Mutating a nanobody against a Pirellulaceae phosphohistidine phosphatase

The target was a phosphohistidine phosphatase from Pirellulaceae, or possibly one domain of it. The site was a helical stretch, the loop following it, and a second loop nearer the C-terminus. None of these binders was made or assayed, and all structures and binding effects are computed predictions.

Target sequence: MHRQTDGSGRFDETTLHSLHLLDGRPMDSRLILMRHAKSSHGDPSLSDHQRPLNPRGQRDSPRMARWLVENDLQPEIVLSSTSQRTRETLDLMLPELGEAPEIHFLDSLYLSNVESILWTISSEHRSYKQVMVLGHNPGISIVASVLSGQVIQMPTAAIAVIAAETDALESDSRAHWLEELDPHTPCRLTTFVTPKGLDSHQ

Starting nanobody: QVQLQESGGGLVQAGGSLRLSCAASGNTDSIKITGWYRQAPGKEREFVAAIGRNGNTLYADSVKGRFTISRDNAKNTVYLQMNSLKPEDTAVYYCASLPDGYWGQGTQVTVSS

In silico complex, binder last:
């Protein structure tokens, strides 16, 4: 028996999904976790904080931004580490984003641990609904893993999109779950994408 | 409720190996991710490695290539194989259930130079 359903109208994403994301956004906020794009180790005089992107990172950054726009995942706010490689990743993404997000560069995201990242999200998201965090491994991978309940290893420029687990929260709480984000907040991974994964869909 | 117990720590010369075990008891089916952390005197606790139900693993850069995390589902035990040990690996090693936040009491690893 072949089902065409599952809500094929729900999975016919061109029209209905775009309208939901534009007007009333899904009831849940979205957390967009991103690791900076590929960086260079070619200049030994630079500190780790100063390391820039390499040419691959320069190509991948705008590609990932275009993917966000195409999937109605334009961030309203970006919380970024202060390192050169996260700044360059974001700078290359900005021309491709439809509307400029509010941007905050935060030392608390530079090579930070899980607890610091989660605290930063809950205290700095400013009640926006599409919040992007641009950070570093291992912390960004551990946050993605903890919130999704499965181990996710994030290569450079990878994006993991996290939403609240709808079964576990009342509808009002689903709209504001980032305010009290902690390791036990019921969340799920809705999408995981990498530059390499985009090449496979060529 | 989950209880975690570490074992396998000890004193070892630099370049040596140890295998740590994290045995889980109680409602072990609820464990989604098991992680290893370590804390050296005067330092903050830092991530070492994690393994999930999906079999995926994650390692801190400082241990990648030297440490291997693995799981024996029949024994409800997660292992950390530590090879090519260095004095800077000296710490109390803790296993944790994530995100639930259950922690073992820790096992001391001391690497002599």

Numbering runs sequentially along each chain, without an antibody scheme. Every mutation was in the nanobody, and every residue numbered above 113 belongs to the target.

In the starting model, the nanobody's CDR1 residue Ile33 lay against the target's Ser145, Gln150 and Val151, and framework Phe47 covered Pro138 and Ile142. In CDR2, Asn56 rested on Val151 and hydrogen-bonded to its backbone, while Leu58 met Ser141, Ile142 and Gln153. In CDR3, Pro99 sat against Val146 and Pro183, with a backbone hydrogen bond to His184.

The first mutant changed asparagine 56 to histidine and aspartate 100 to isoleucine, and was predicted to bind better than the start. His56 stayed against Val151 without the hydrogen bond, and Ile100 had no steady contact where the aspartate had grazed His184. The contacts did not explain the gain. This became the running best, the base for further mutation.

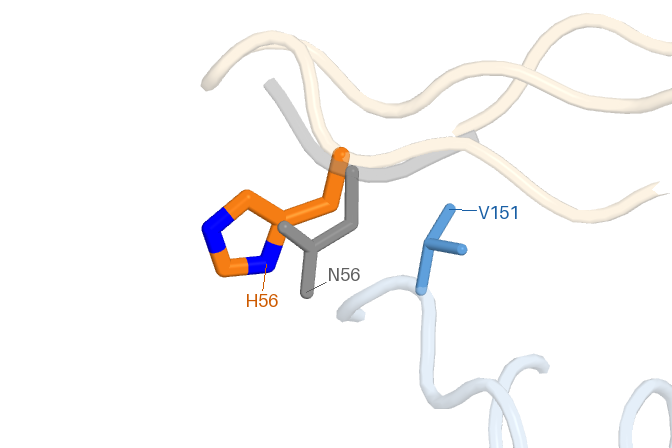
Asparagine 56 to histidine beside Val151, with the old side chain gray, the new one orange and target residues blue. The close-ups each come from a single predicted structure, whose polar contacts are dashed; the description keeps to bonds found in a majority of the models.

Changing isoleucine 33 to leucine, isoleucine 51 to proline and glycine 52 to alanine made binding far less likely, by the model. No reliable complex emerged. Ile33 had fitted against the target's helix and loop, while CDR2 residues 51 and 52 had only brushed Val151. Proline, which restricts the backbone and lacks an amide hydrogen, may have distorted CDR2.

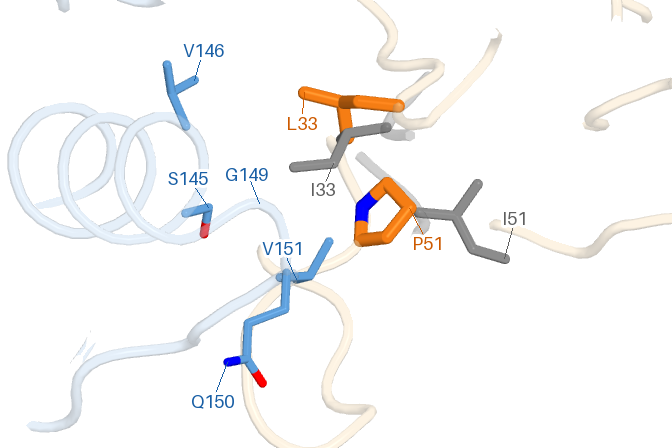
Isoleucine 33 to leucine and isoleucine 51 to proline, overlaid on the earlier pose near Ser145, Gln150 and Val151.

Leucine 98 to methionine with isoleucine 100 to leucine, both in CDR3, was predicted to bind much worse. Met98 leaned on Val146, which the leucine had only grazed, and Leu100 gained a backbone hydrogen bond to His184. However, Pro99 lost its hold on Val146, so the longer methionine may have displaced its neighbor.

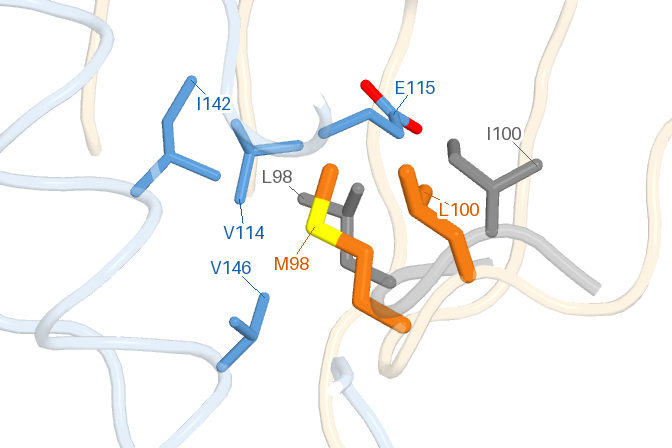
Leucine 98 to methionine and isoleucine 100 to leucine, with the target's Val114, Glu115, Ile142 and Val146.

The next mutant combined histidine 56 to aspartate, proline 99 to tryptophan and isoleucine 100 to asparagine, and its predicted binding was worse. Asp56 still met Val151, and Asn100 just reached Pro183. The large indole of Trp99 kept Val146 and Pro183 and added Leu118 and Asp182, but gave up His184. The broader contact evidently did not offset the costs, which may have included a charge beside nonpolar Val151.

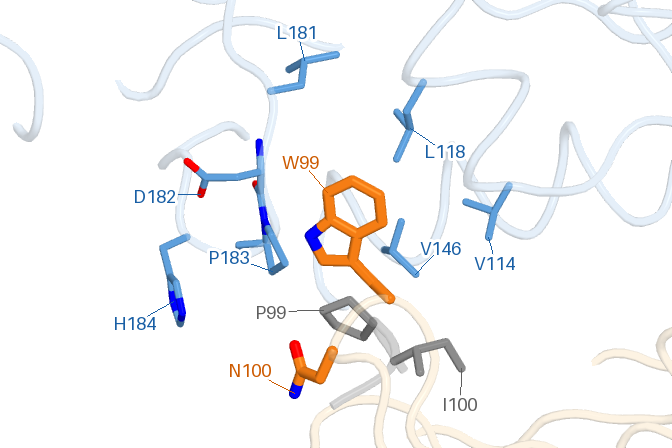
Proline 99 to tryptophan and isoleucine 100 to asparagine, with the target's Leu118, Val146, Asp182, Pro183 and His184.

With isoleucine 33 to tyrosine, threonine 57 to tyrosine and leucine 58 to aspartate, the nanobody was much less likely to bind, by the model. It could not be placed with confidence. Thr57 had been marginal, near Val151 and Gln153, but the other two were central. A ring may have crowded the space at 33, and a carboxylate would be a poor partner for Ile142.

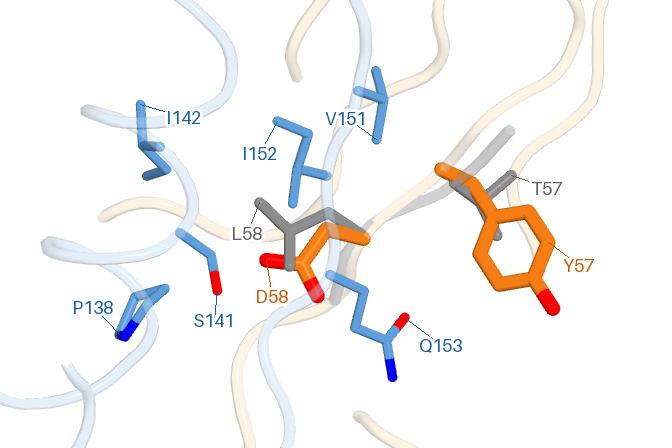
Threonine 57 to tyrosine and leucine 58 to aspartate, overlaid on the earlier pose near Ser141, Ile142, Val151 and Gln153.

Threonine 57 to glutamine, proline 99 to phenylalanine and isoleucine 100 to arginine together gave far worse predicted binding. Gln57 stayed peripheral, and Arg100, like the isoleucine, found no lasting partner. Phe99 held Val146 but lost Pro183 and His184, which probably loosened CDR3 from that target loop.

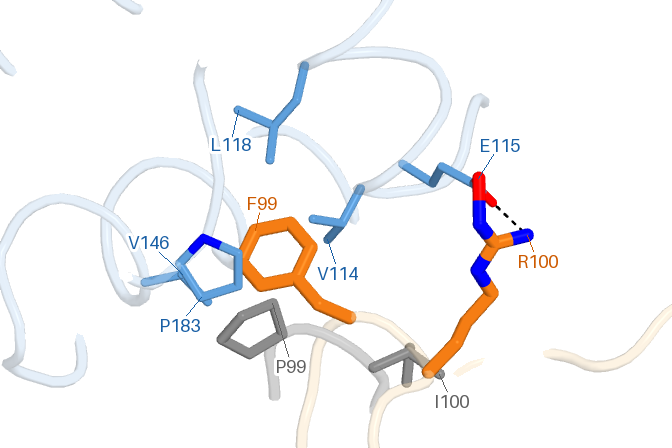
Proline 99 to phenylalanine and isoleucine 100 to arginine near Val146 and Pro183, with the old binder overlaid on the new pose.

A mutant carrying isoleucine 33 to aspartate, isoleucine 51 to leucine and isoleucine 100 to serine was predicted to bind far worse. Its pose was uncertain. Of the replaced residues only Ile33 had made substantial contact, so a charge against Val151 was the natural suspect, though it was not isolated.

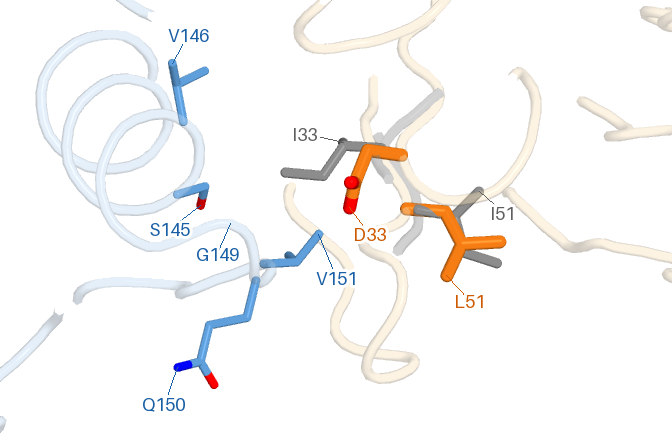
Isoleucine 33 to aspartate and isoleucine 51 to leucine, overlaid on the earlier pose near Ser145, Gln150 and Val151.

Leucine 58 to isoleucine, leucine 98 to alanine and isoleucine 100 to leucine left binding far less likely, by the model. Again there was no dependable binding mode, although all three side chains stayed nonpolar. Branching nearer the backbone at 58 may have spoiled the fit against Ser141 and Ile142, and alanine may have left a gap near Val146.

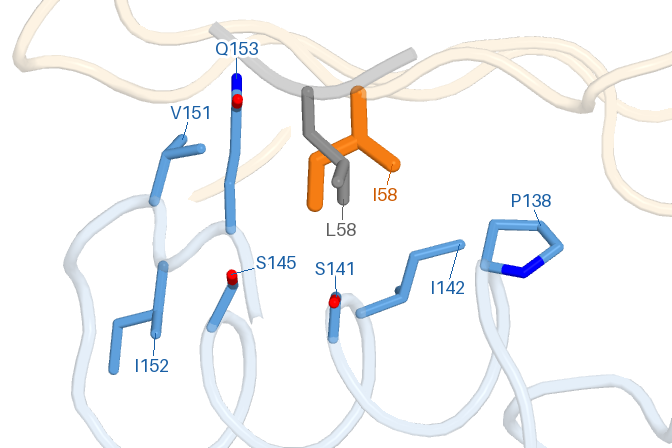
Leucine 58 to isoleucine, with the target's Ser141, Ile142 and Gln153.

For glycine 52 to proline with proline 99 to alanine, the prediction was much worse binding. The model settled on no trustworthy arrangement. Proline could have strained CDR2 where glycine had passed close to Val151, while alanine removed the ring that had met Val146, Pro183 and His184.

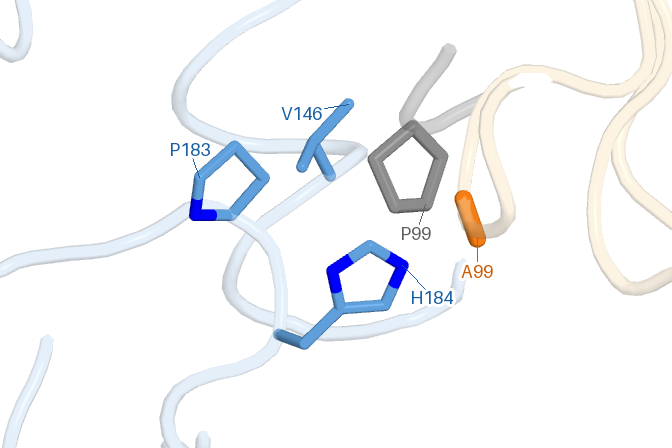
Proline 99 to alanine, overlaid on the earlier pose near Val146, Pro183 and His184.

Histidine 56 to asparagine, proline 99 to glutamine and isoleucine 100 to asparagine yielded a mutant predicted to bind better. Asn56 rested on Val151 without recovering its original hydrogen bond. Gln99 gave up Pro183 but lay along Val146 and hydrogen-bonded to its backbone; a flexible amide is well suited to the exposed carbonyls at a helix end. The backbones of Gln99 and Asn100 both bonded to His184, and Leu98 closed onto Val146. This network plausibly supplied the gain, and all three mutations were carried into the new running best.

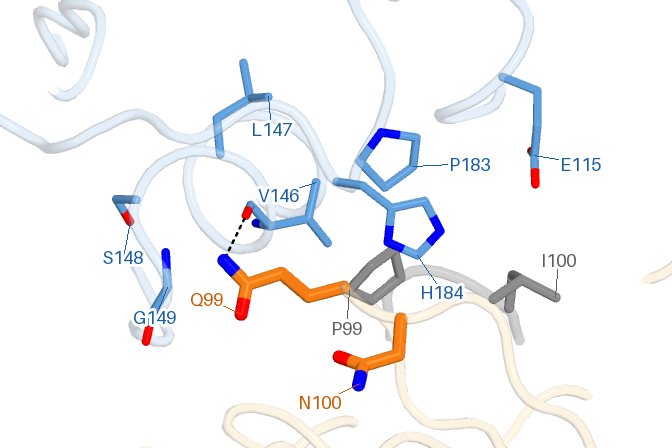
Proline 99 to glutamine and isoleucine 100 to asparagine, with the target's Val146, Pro183 and His184.

Isoleucine 51 to valine, glycine 52 to methionine and asparagine 56 to aspartate made the nanobody far less likely to bind, by the model. No convincing pose remained. All three positions had bordered Val151. Asp56 had been accommodated in an earlier pose, so crowding by Met52 seemed the likelier cause.

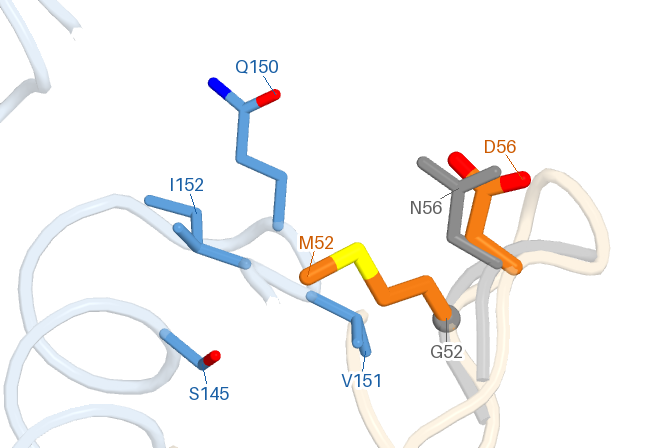
Glycine 52 to methionine and asparagine 56 to aspartate, overlaid on the earlier pose near Ser145, Gln150 and Val151.

Another mutant, with threonine 57 to tyrosine, glutamine 99 to asparagine and asparagine 100 to tyrosine, was predicted to bind much worse. Tyr57 gained a backbone hydrogen bond to Gln153, Tyr100 kept its bond to His184 and leaned against it, and the nanobody's Lys32 settled on Gly149. But Asn99, one methylene shorter than glutamine, lost the bonds to Val146 and His184, which apparently outweighed those additions.

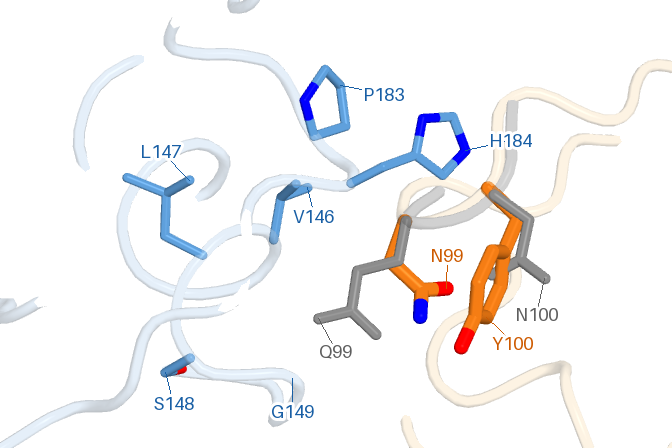
Glutamine 99 to asparagine and asparagine 100 to tyrosine, with the target's Val146, Pro183 and His184.

Glycine 52 to tryptophan, paired with glycine 101 to threonine, sharply lowered the modelled likelihood of binding. The complex could not be reliably modelled. The glycines had lain lightly against Val151 and His184 respectively, and either site may have lacked room for a side chain.

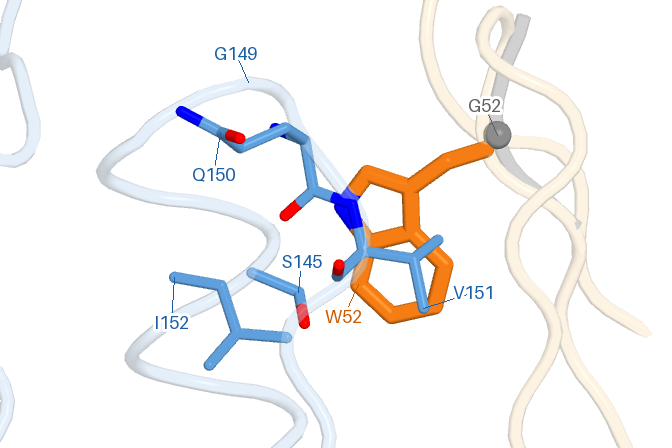
Glycine 52 to tryptophan, overlaid on the earlier pose near Ser145, Gln150 and Val151.

When asparagine 56 went to isoleucine, glutamine 99 to tyrosine and asparagine 100 to glutamine, predicted binding was far worse. Ile56 added Gln153 to its contact with Val151, but Leu58 lost Gln153. Tyr99 covered Val146 and Gly149 and kept its backbone bond to His184, yet lacked the bond to Val146, and Gln100 no longer bonded to His184. Aromatic surface seemed a poor trade for that polar network.

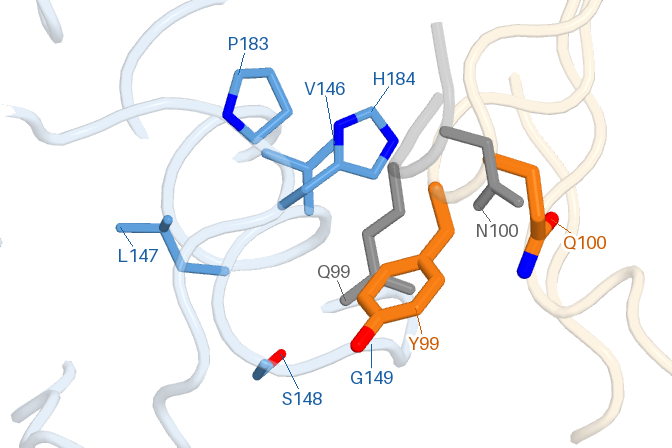
Glutamine 99 to tyrosine and asparagine 100 to glutamine, with the target's Val146, Gly149 and His184.

Lysine 32 to leucine, leucine 58 to methionine and glutamine 99 to aspartate gave a mutant predicted to bind worse. Leu32 sat more firmly on Gly149, and Met58 added Val151 to the leucine's partners. Asp99 kept only the backbone bond to His184, and both it and Leu98 came off Val146. A short carboxylate cannot donate a hydrogen bond to a carbonyl, which may explain the retreat.

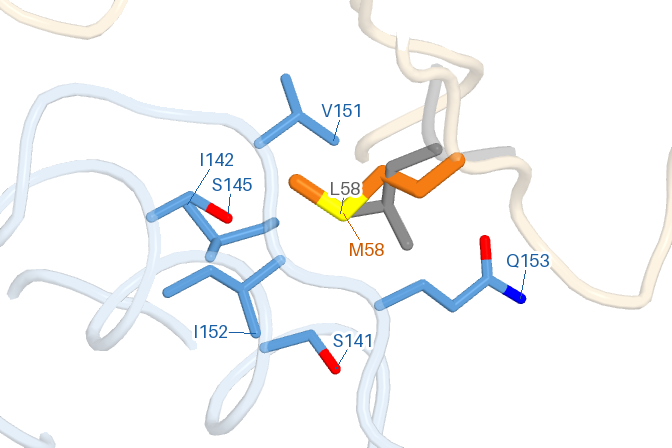
Leucine 58 to methionine, with the target's Ser141, Ile142, Val151 and Gln153.

The best design overall was the mutant that introduced Gln99. It differed from the start only by proline 99 to glutamine and aspartate 100 to asparagine, and was predicted to bind far better, with a confidently modelled interface.

Final nanobody: QVQLQESGGGLVQAGGSLRLSCAASGNTDSIKITGWYRQAPGKEREFVAAIGRNGNTLYADSVKGRFTISRDNAKNTVYLQMNSLKPEDTAVYYCASLQNGYWGQGTQVTVSS

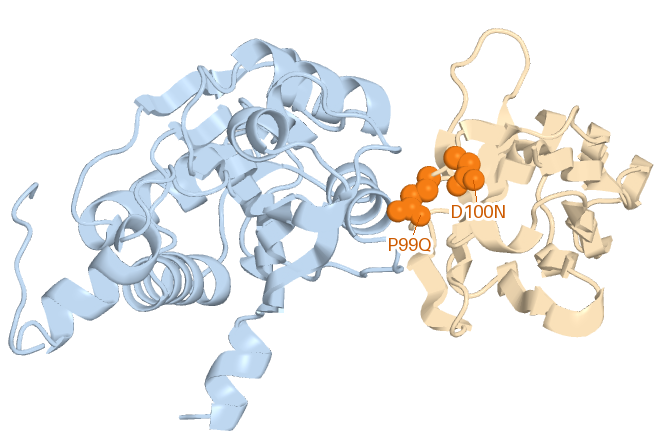
The whole final complex, with the target pale blue, the binder pale orange and side chains that differ from the start as orange spheres.

For this target, the predictions favored a nonpolar core on the nanobody: Ile33 against the target's Ser145 and Gly149 to Val151, Phe47 (never varied) over Pro138 and Ile142, Leu58 against Ser141, Ile142 and Gln153, and Leu98 on Val146. Beside it they favored glutamine at 99, long enough to bond to the Val146 backbone, with asparagine at 100 and backbone bonds from both to His184. Neutral asparagine or histidine suited position 56, next to Val151. They disfavored mutants that replaced Ile33, Ile51 or Gly52, put aspartate at 56 or 58, or made residue 99 aromatic or shorter than glutamine once that was in place. Because mutations always came in groups, these single-position preferences remain inferences.